The target is proline iminopeptidase from Bacillales.

Target sequence: MRIEEGFINVTGGKVWYRRVMEEGNNLTPLLVLHGGPGSSSLPLHRLDKLAAGRDVIYYDQLGAGFSKGPTDPALWQLDRFVEELGQVREGLGLEEVNILGHSWGTTLLASFLLTKPNGVKSAIFSSPCLSAPRWAEDASRLLKQLPVDVQEIINRCEEDGTTDSEEYKAAMGEFAKRFICRIEVDPEERAKQKELGNLEVYNTMWGPSEFCVKGNLKEFDCTPRLHEIETPSLFLCGRYDEATPESTEYFSSLVPHSELHIFEESAHSCYREQPEEYVRVVNEFIQRVSKTID

Starting minibinder sequence: RPVIDADDVDEDDLAALRALAAEVRAETGGGNPSAEELYEPFKAFYRAYFEDPSPEAFWEFFHVFFQLYLALSDDDSDPIVYDVD

This is the structural model for those sequences.
Amino acid sequence: MRIEEGFINVTGGKVWYRRVMEEGNNLTPLLVLHGGPGSSSLPLHRLDKLAAGRDVIYYDQLGAGFSKGPTDPALWQLDRFVEELGQVREGLGLEEVNILGHSWGTTLLASFLLTKPNGVKSAIFSSPCLSAPRWAEDASRLLKQLPVDVQEIINRCEEDGTTDSEEYKAAMGEFAKRFICRIEVDPEERAKQKELGNLEVYNTMWGPSEFCVKGNLKEFDCTPRLHEIETPSLFLCGRYDEATPESTEYFSSLVPHSELHIFEESAHSCYREQPEEYVRVVNEFIQRVSKTID
Amino acid sequence: RPVIDADDVDEDDLAALRALAAEVRAETGGGNPSAEELYEPFKAFYRAYFEDPSPEAFWEFFHVFFQLYLALSDDDSDPIVYDVD
Repeated sequence: MRIEEGFINVTGGKVWYRRVMEEGNNLTPLLVLHGGPGSSSLPLHRLDKLAAGRDVIYYDQLGAGFSKGPTDPALWQLDRFVEELGQVREGLGLEEVNILGHSWGTTLLASFLLTKPNGVKSAIFSSPCLSAPRWAEDASRLLKQLPVDVQEIINRCEEDGTTDSEEYKAAMGEFAKRFICRIEVDPEERAKQKELGNLEVYNTMWGPSEFCVKGNLKEFDCTPRLHEIETPSLFLCGRYDEATPESTEYFSSLVPHSELHIFEESAHSCYREQPEEYVRVVNEFIQRVSKTID
Repeated sequence: RPVIDADDVDEDDLAALRALAAEVRAETGGGNPSAEELYEPFKAFYRAYFEDPSPEAFWEFFHVFFQLYLALSDDDSDPIVYDVD
């Protein structure tokens, strides 16, 4: 396995990329879009095993990971990240590509596909966020599954504006262990992820928490246009995912050429929670689509 | 070709970053480390070298350091390429 790392010039700065290759790979590569917004590609490097079949490419979106540096909040706009994705494709010569987006990365992927690009052979919507209003409604229902005392803490802190309190953080932890990641995360990895993340991007675009959308994405909803996506698509999420199976299935039903997979033992971090099944399902989907098109 | 403006970094700081790059290269036996492997020694350096380190300037200095490290390599204008088992 061989890895290439470098930088690509984009509007507002430059982005770090990581390309994973094996000798003799000549199939259409997979480009991976990380979540957040403002997280990093680091946790998705678990998908390197897909390089047995084709090149796997990640980049840290501007402001995140090794693409940190720029601080102008005017950069943290959906349209700029859509432009950035096109610039990454061009800089890497990806005339034909498969694209996987995770969480916020699905927002980016759908928005990019609605620009009608050439050469996107397949699309994978991992734990999709394609309607901020629907995400907020789903989050409200999931919050009601928490212990009543946890619900009261969340409601009070959001009303009081005390979402920085230790009790609010503990309540967010109760949500996270059920609906974000159901296995223990290596503390060193968690610390690195936090260090490489950018809360300014996250707060500007999304908000103070997964279930409190106040940023410039708060009215994002591409569901009326999902029928325009002709790209063969896979929708996937965990059974316990905050990107609920009900909403994931709904989004899939709106895309003409789509498949659905639900990871029965996962929440929002399926690539971490069921890594072997995740790699298998993604690999098999890309292989099926390439056989149909070729 | 990296597009980082080293002209905005004073000469003492550039010299310190060059010394760090040479130290990392010696410790890796002249190999091509990943960006993460460059990041860890740089992070330790940045905290120790600057009395009141600017979080805003951290990444600009890291990218200058990364560029200086590439200049010491056999292939200073190309992407970093390395094998894993």

The structures and binding effects described here may be plausible, but all are computed, not measured.

What happens when the binder's second and third helices receive E36L+F62W? Predicted binding is improved, and this mutant becomes the reference. Binder position 36 trades a salt bridge with target K192 for packing against K192 and F66, while W62 keeps the old ring's contact with target F66. Binder W59 and H63 lose their contacts with that residue. More nonpolar cover around it may explain the gain, though neither change can be credited alone.

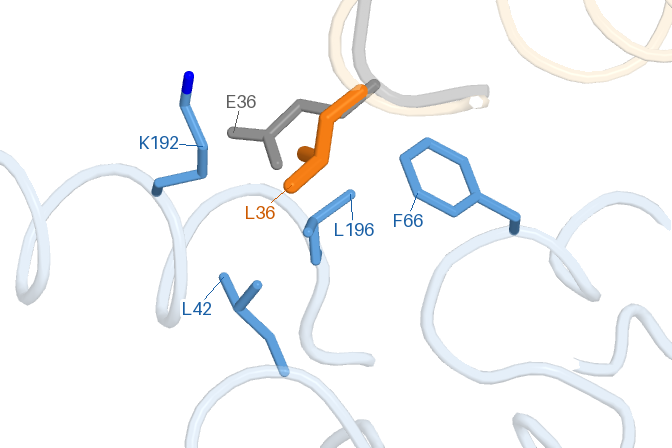
E36L beside target L42, F66, K192 and L196, with the old side chain gray, the new one orange and the target's residues blue. Dashes in these pictures mark polar contacts in a single prediction; the text follows the consensus of the predictions, so the two can differ.

Does L70I, in the third helix, make a difference? It is predicted to be neutral, so L70 stays. Neither isomer makes a lasting contact with the target.

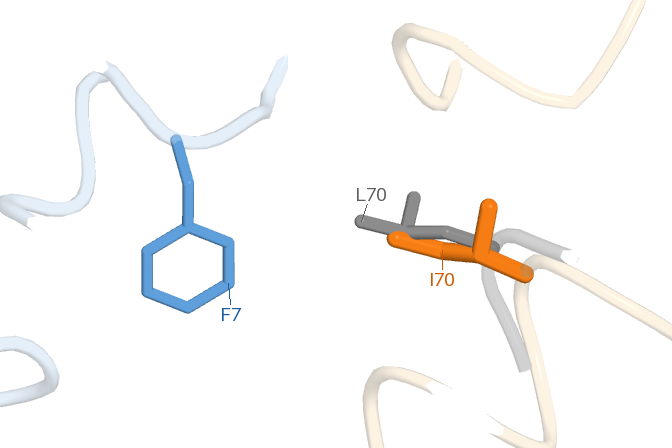
L70I, shown with target F7.

How does the binder fare with K43H+H63Q+F66H? It ranks far lower and is set aside. Binder position 43 loses its salt bridge to target E195, and Y39 stops packing against target E195 and L196. Q63 hydrogen-bonds to the target backbone at F66 and K68 but leaves target F7, which binder H66 still touches. The lost charge pair and more polar surroundings for F7 could both contribute.

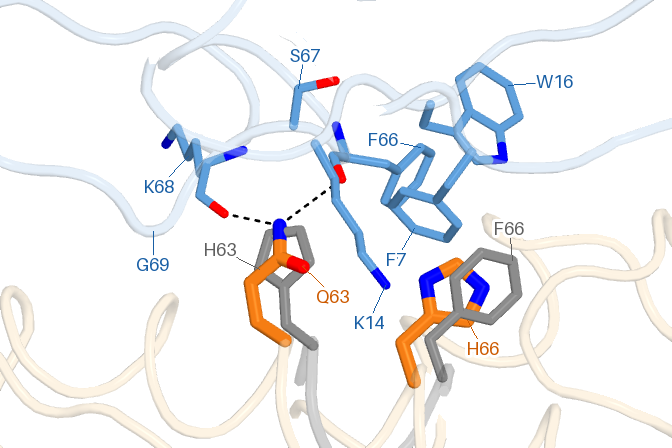
Binder H63Q and F66H among target F7, K14, W16, F66 and K68.

What about E40D+F66W on the binder? This mutant is predicted to bind better and takes over as the reference. The shorter D40 preserves the salt bridge with target K192. Binder W66 still lies against target F7 and also reaches E5, which suggests a benefit from the larger ring, although this pair does not isolate it.

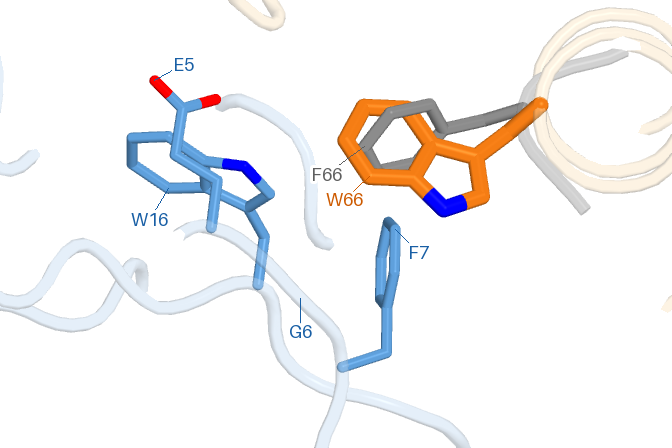
Binder F66W next to target E5, G6, F7 and W16.

What does W62I do? Predicted binding is reduced, and W62 is kept. The tryptophan rests against target F66, whereas isoleucine finds no stable partner, probably because it is too short. A new contact between binder L36 and target L42 does not make up the difference.

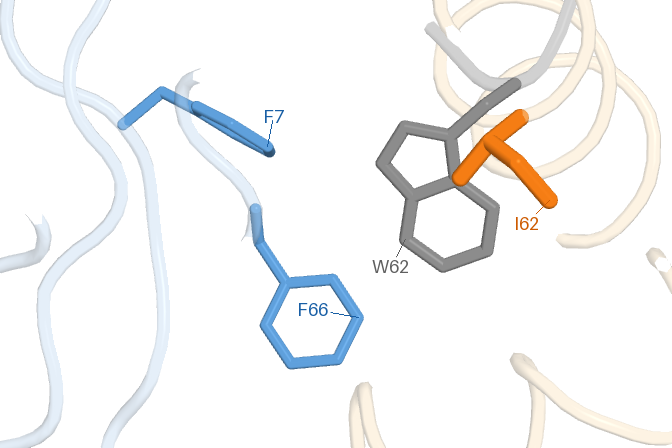
W62I with target F7 and F66.

How does Y82L, in the binder's strand, compare? It is inferior by the score and is dropped. Leucine retains the backbone hydrogen bond and packing with target I3, but loses tyrosine's packing and hydrogen bond with target E5. Binder D83 also loses its salt bridge to target R2. The site seems to suit a ring tipped with a hydroxyl, which can serve nonpolar and acidic neighbors at once.

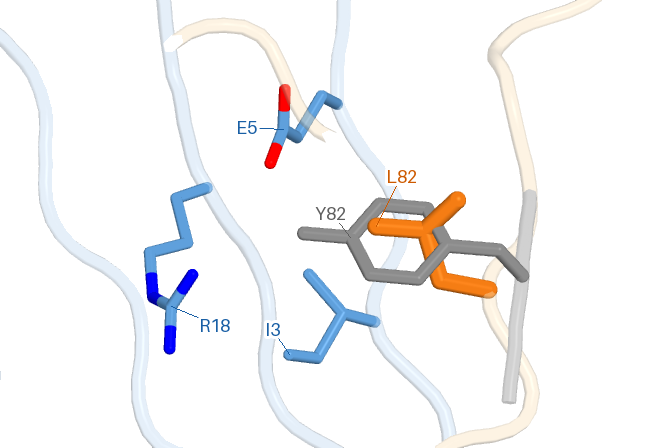
Y82L alongside target I3, E5 and R18.

Does removing a loop charge with D78N matter? Predicted binding is essentially unchanged, and the reference stands. Binder D78 only grazes target G6 and F7, and asparagine makes no consistent contact, so little appears to depend on this charge.

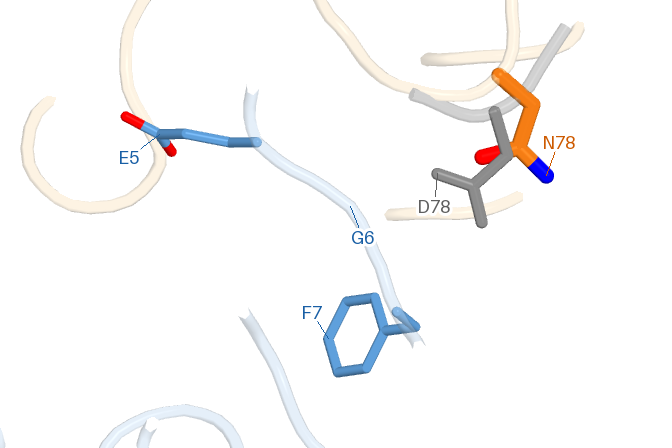
D78N near target E5, G6 and F7.

And P79T, one residue along? This change is predicted to be beneficial and is carried forward. Proline touches target E4 and E5, threonine only E4, but binder W66 now reaches target W16. The local contacts do not explain the gain; perhaps a less rigid loop lets the neighboring interface settle.

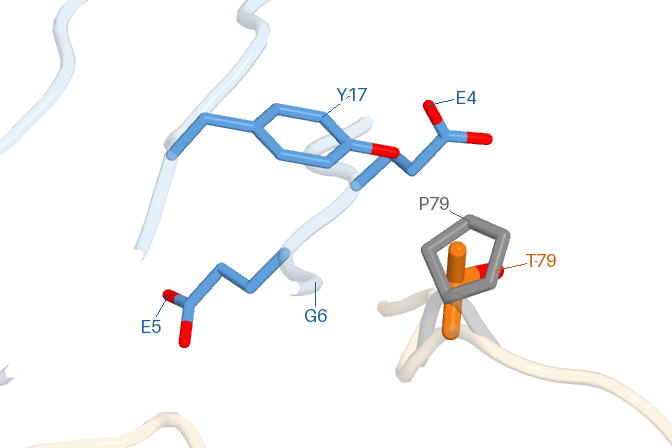
P79T with target E4, E5, G6 and Y17.

What comes of S54D+D83E? The mutant ranks about level with the reference and is not adopted. Binder position 54 stays off the interface with either residue. E83 rests against target R2, where D83 only brushes M1 and R2, but the closer contact brings no evident benefit.

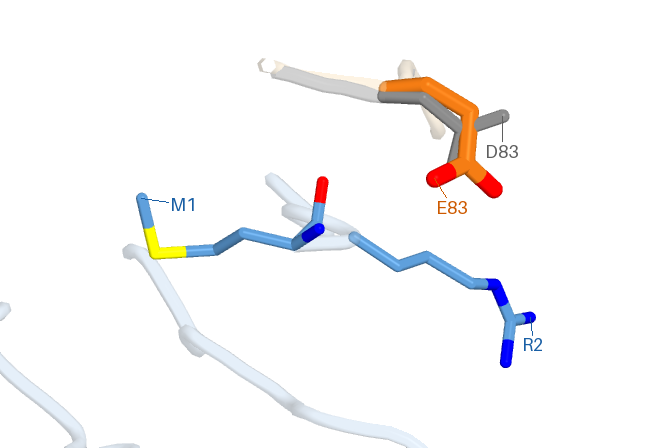
D83E beside target M1 and R2.

How does the strand respond to V81A+D83S+V84L? The mutant is predicted to bind worse, so all three changes are discarded. Binder V81 packs against target R2 and E4, which alanine scarcely reaches. Position 83 remains marginal, and L84 keeps valine's backbone bond to target M1 and its packing with M1 and I3. That makes V81A the likeliest cause, though it is not tested alone.

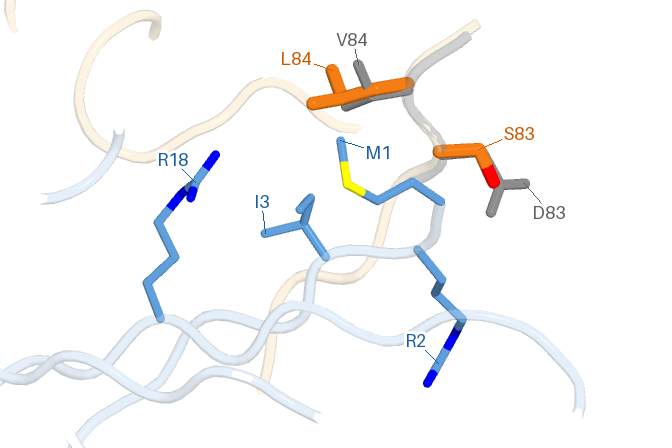
V84L and D83S with target M1, R2, I3 and R18.

What is the effect of I80Q? It is predicted to be deleterious, and I80 remains. The backbone hydrogen bond to target E5 survives, but binder H63 loses target K14 and binder W66 loses target W16. Isoleucine, with its beta-branched side chain, favors strands and may help hold this region in position.

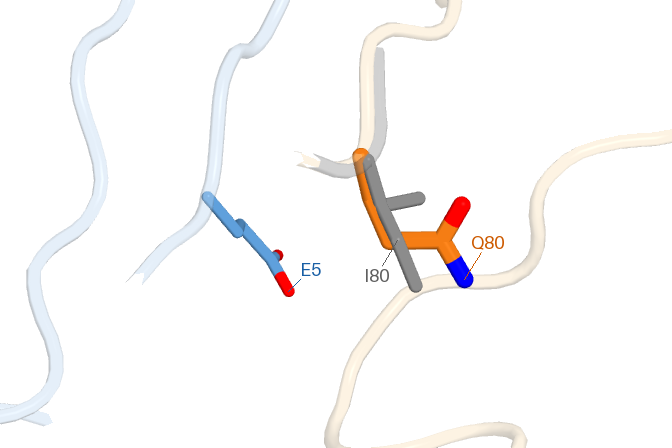
I80Q opposite target E5.

Where does K43S+E60Q+S73L land? It is superior by the score and becomes the new reference. Binder K43 pairs with target E195 but also sits near the positive target K192. Serine removes that likely repulsion, and binder R47 takes over the salt bridge to E195. Elsewhere, binder E56 gains target T71 and W59 loses a contact with target F66. Positions 60 and 73 have no persistent target contact before or after, so charge relief is a plausible, unproven explanation.

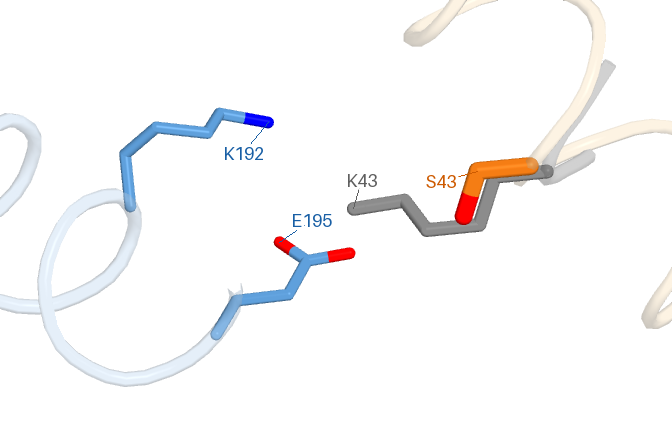
K43S facing target K192 and E195.

What does D83E do by itself? Predicted binding is about the same, and D83 is retained. In this reference, aspartate forms a salt bridge with target R2, while glutamate simply packs against it. Binder W62 also gains a hydrogen bond to the backbone of target F66. Either acid seems acceptable.

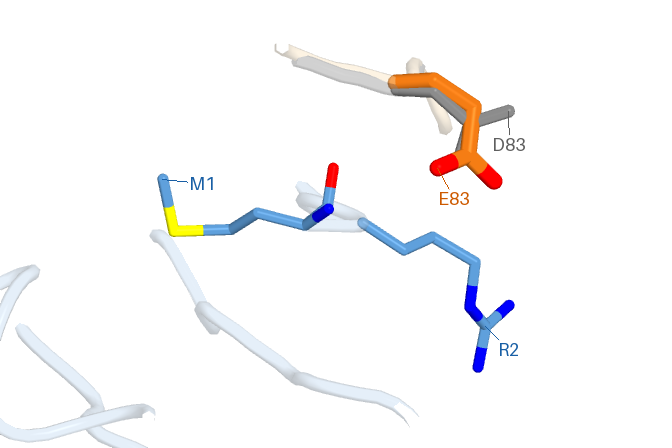
D83E, shown with target M1 and R2.

How does T79Y+I80A turn out? Predicted binding is greatly reduced, and the reference holds. Binder Y79 still touches target E4, and A80 keeps the backbone bond to target E5. The losses lie farther away, between binder Y39 and target L196 and between binder W66 and target W16. The latter echoes I80Q, hinting again at a supporting role for isoleucine, though the bulky tyrosine may contribute.

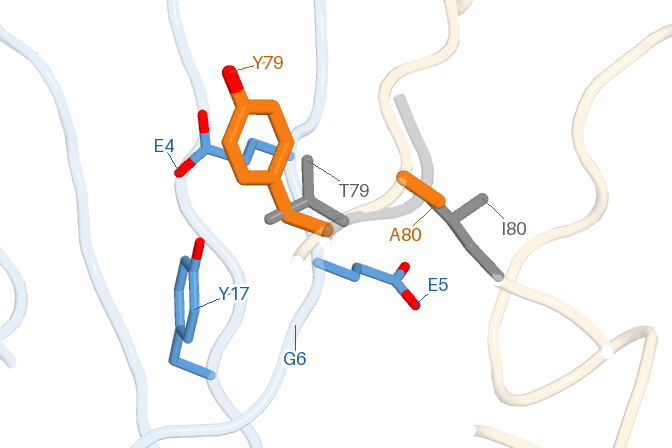
T79Y and I80A near target E4, E5, G6 and Y17.

What if W66F restores the binder's original residue? The mutant ranks lower, so tryptophan stays. W66 spans target E5, F7 and W16, while phenylalanine reaches only F7. Binder Y39 also loses target L196, and Y82 its hydrogen bond to target R18. This single change supports the value of the broader ring.

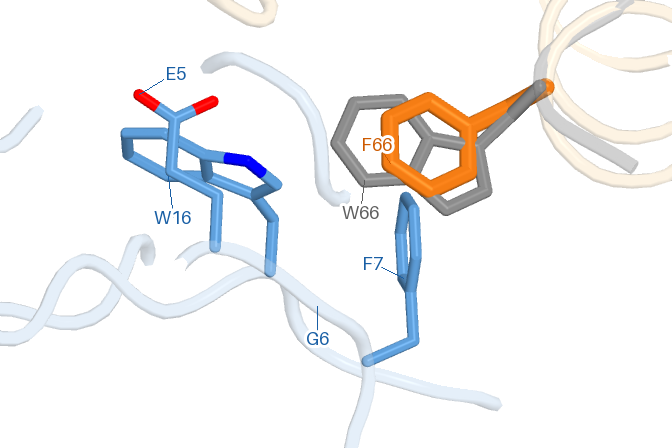
W66F against target E5, G6, F7 and W16.

Does V3I, near the binder's N-terminus, have an effect? It is predicted to be neutral and is left out. Neither side chain engages the target steadily from this loop.

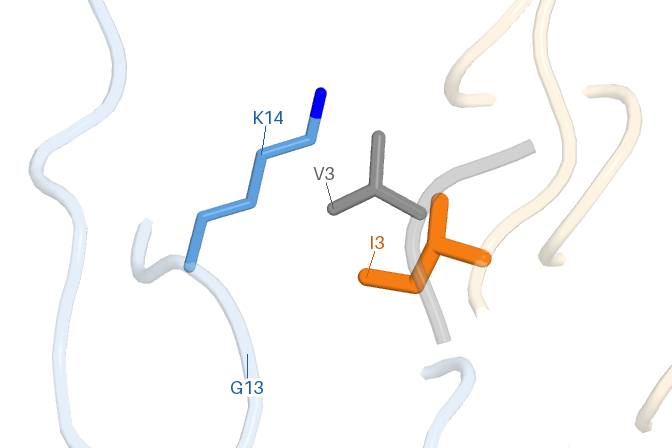
V3I with target G13 and K14.

What follows from H63I+W66S? The mutant is predicted to bind far worse and is rejected. Binder H63 packs against target F7 and K14 and hydrogen-bonds to the backbone of K68; isoleucine cannot make that side-chain bond and only skims K68. Serine loses all of W66's target contacts. Stripping both rings from around target F7 probably accounts for the size of the drop.

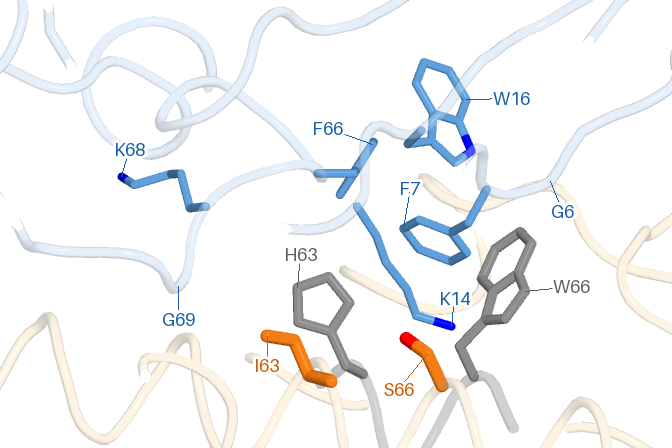
H63I and W66S among target F7, K14, W16, F66 and K68.

The best design overall carries E36L+E40D+K43S+E60Q+F62W+F66W+S73L+P79T. It ranks far higher than the starting design, and its interface is predicted with confidence.

Final sequence: RPVIDADDVDEDDLAALRALAAEVRAETGGGNPSALELYDPFSAFYRAYFEDPSPEAFWQFWHVFWQLYLALLDDDSDTIVYDVD

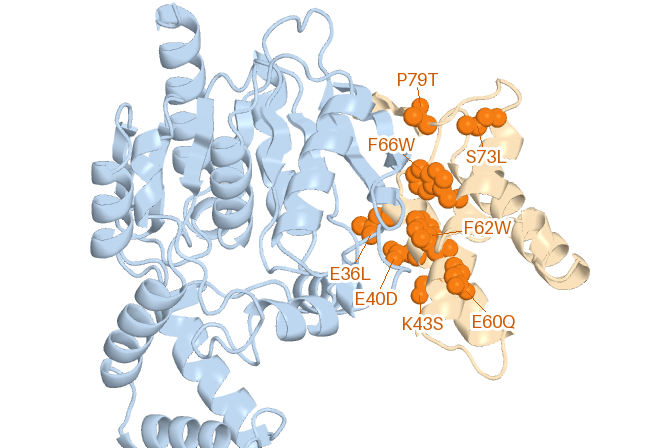
The final complex, with the target pale blue, the binder pale orange and side chains that differ from the start as orange spheres.

Against this target, the predictions favor large rings on the binder's helices: W66 across target E5, F7 and W16, W62 on target F66, and H63 touching target F7 and K14 while bonding to the K68 backbone. Binder A35, L36 and Y39 complete the packing around target F66. Charged partners sit alongside, with binder D40 meeting target K192 and binder R47 meeting target E195, and the best design has a small, neutral residue at position 43.

The predictions also favor a binder strand paired with the target backbone at M1, I3 and E5, with isoleucine at 80, valine at 81 and tyrosine at 82, preceded by threonine rather than proline at 79. They argue against shrinking the binder's rings at 62, 66 or 82 or replacing I80, and more tentatively against trimming V81 or placing a positive charge near target K192. Conservative changes at binder positions 3, 70, 78 and 83 make little predicted difference.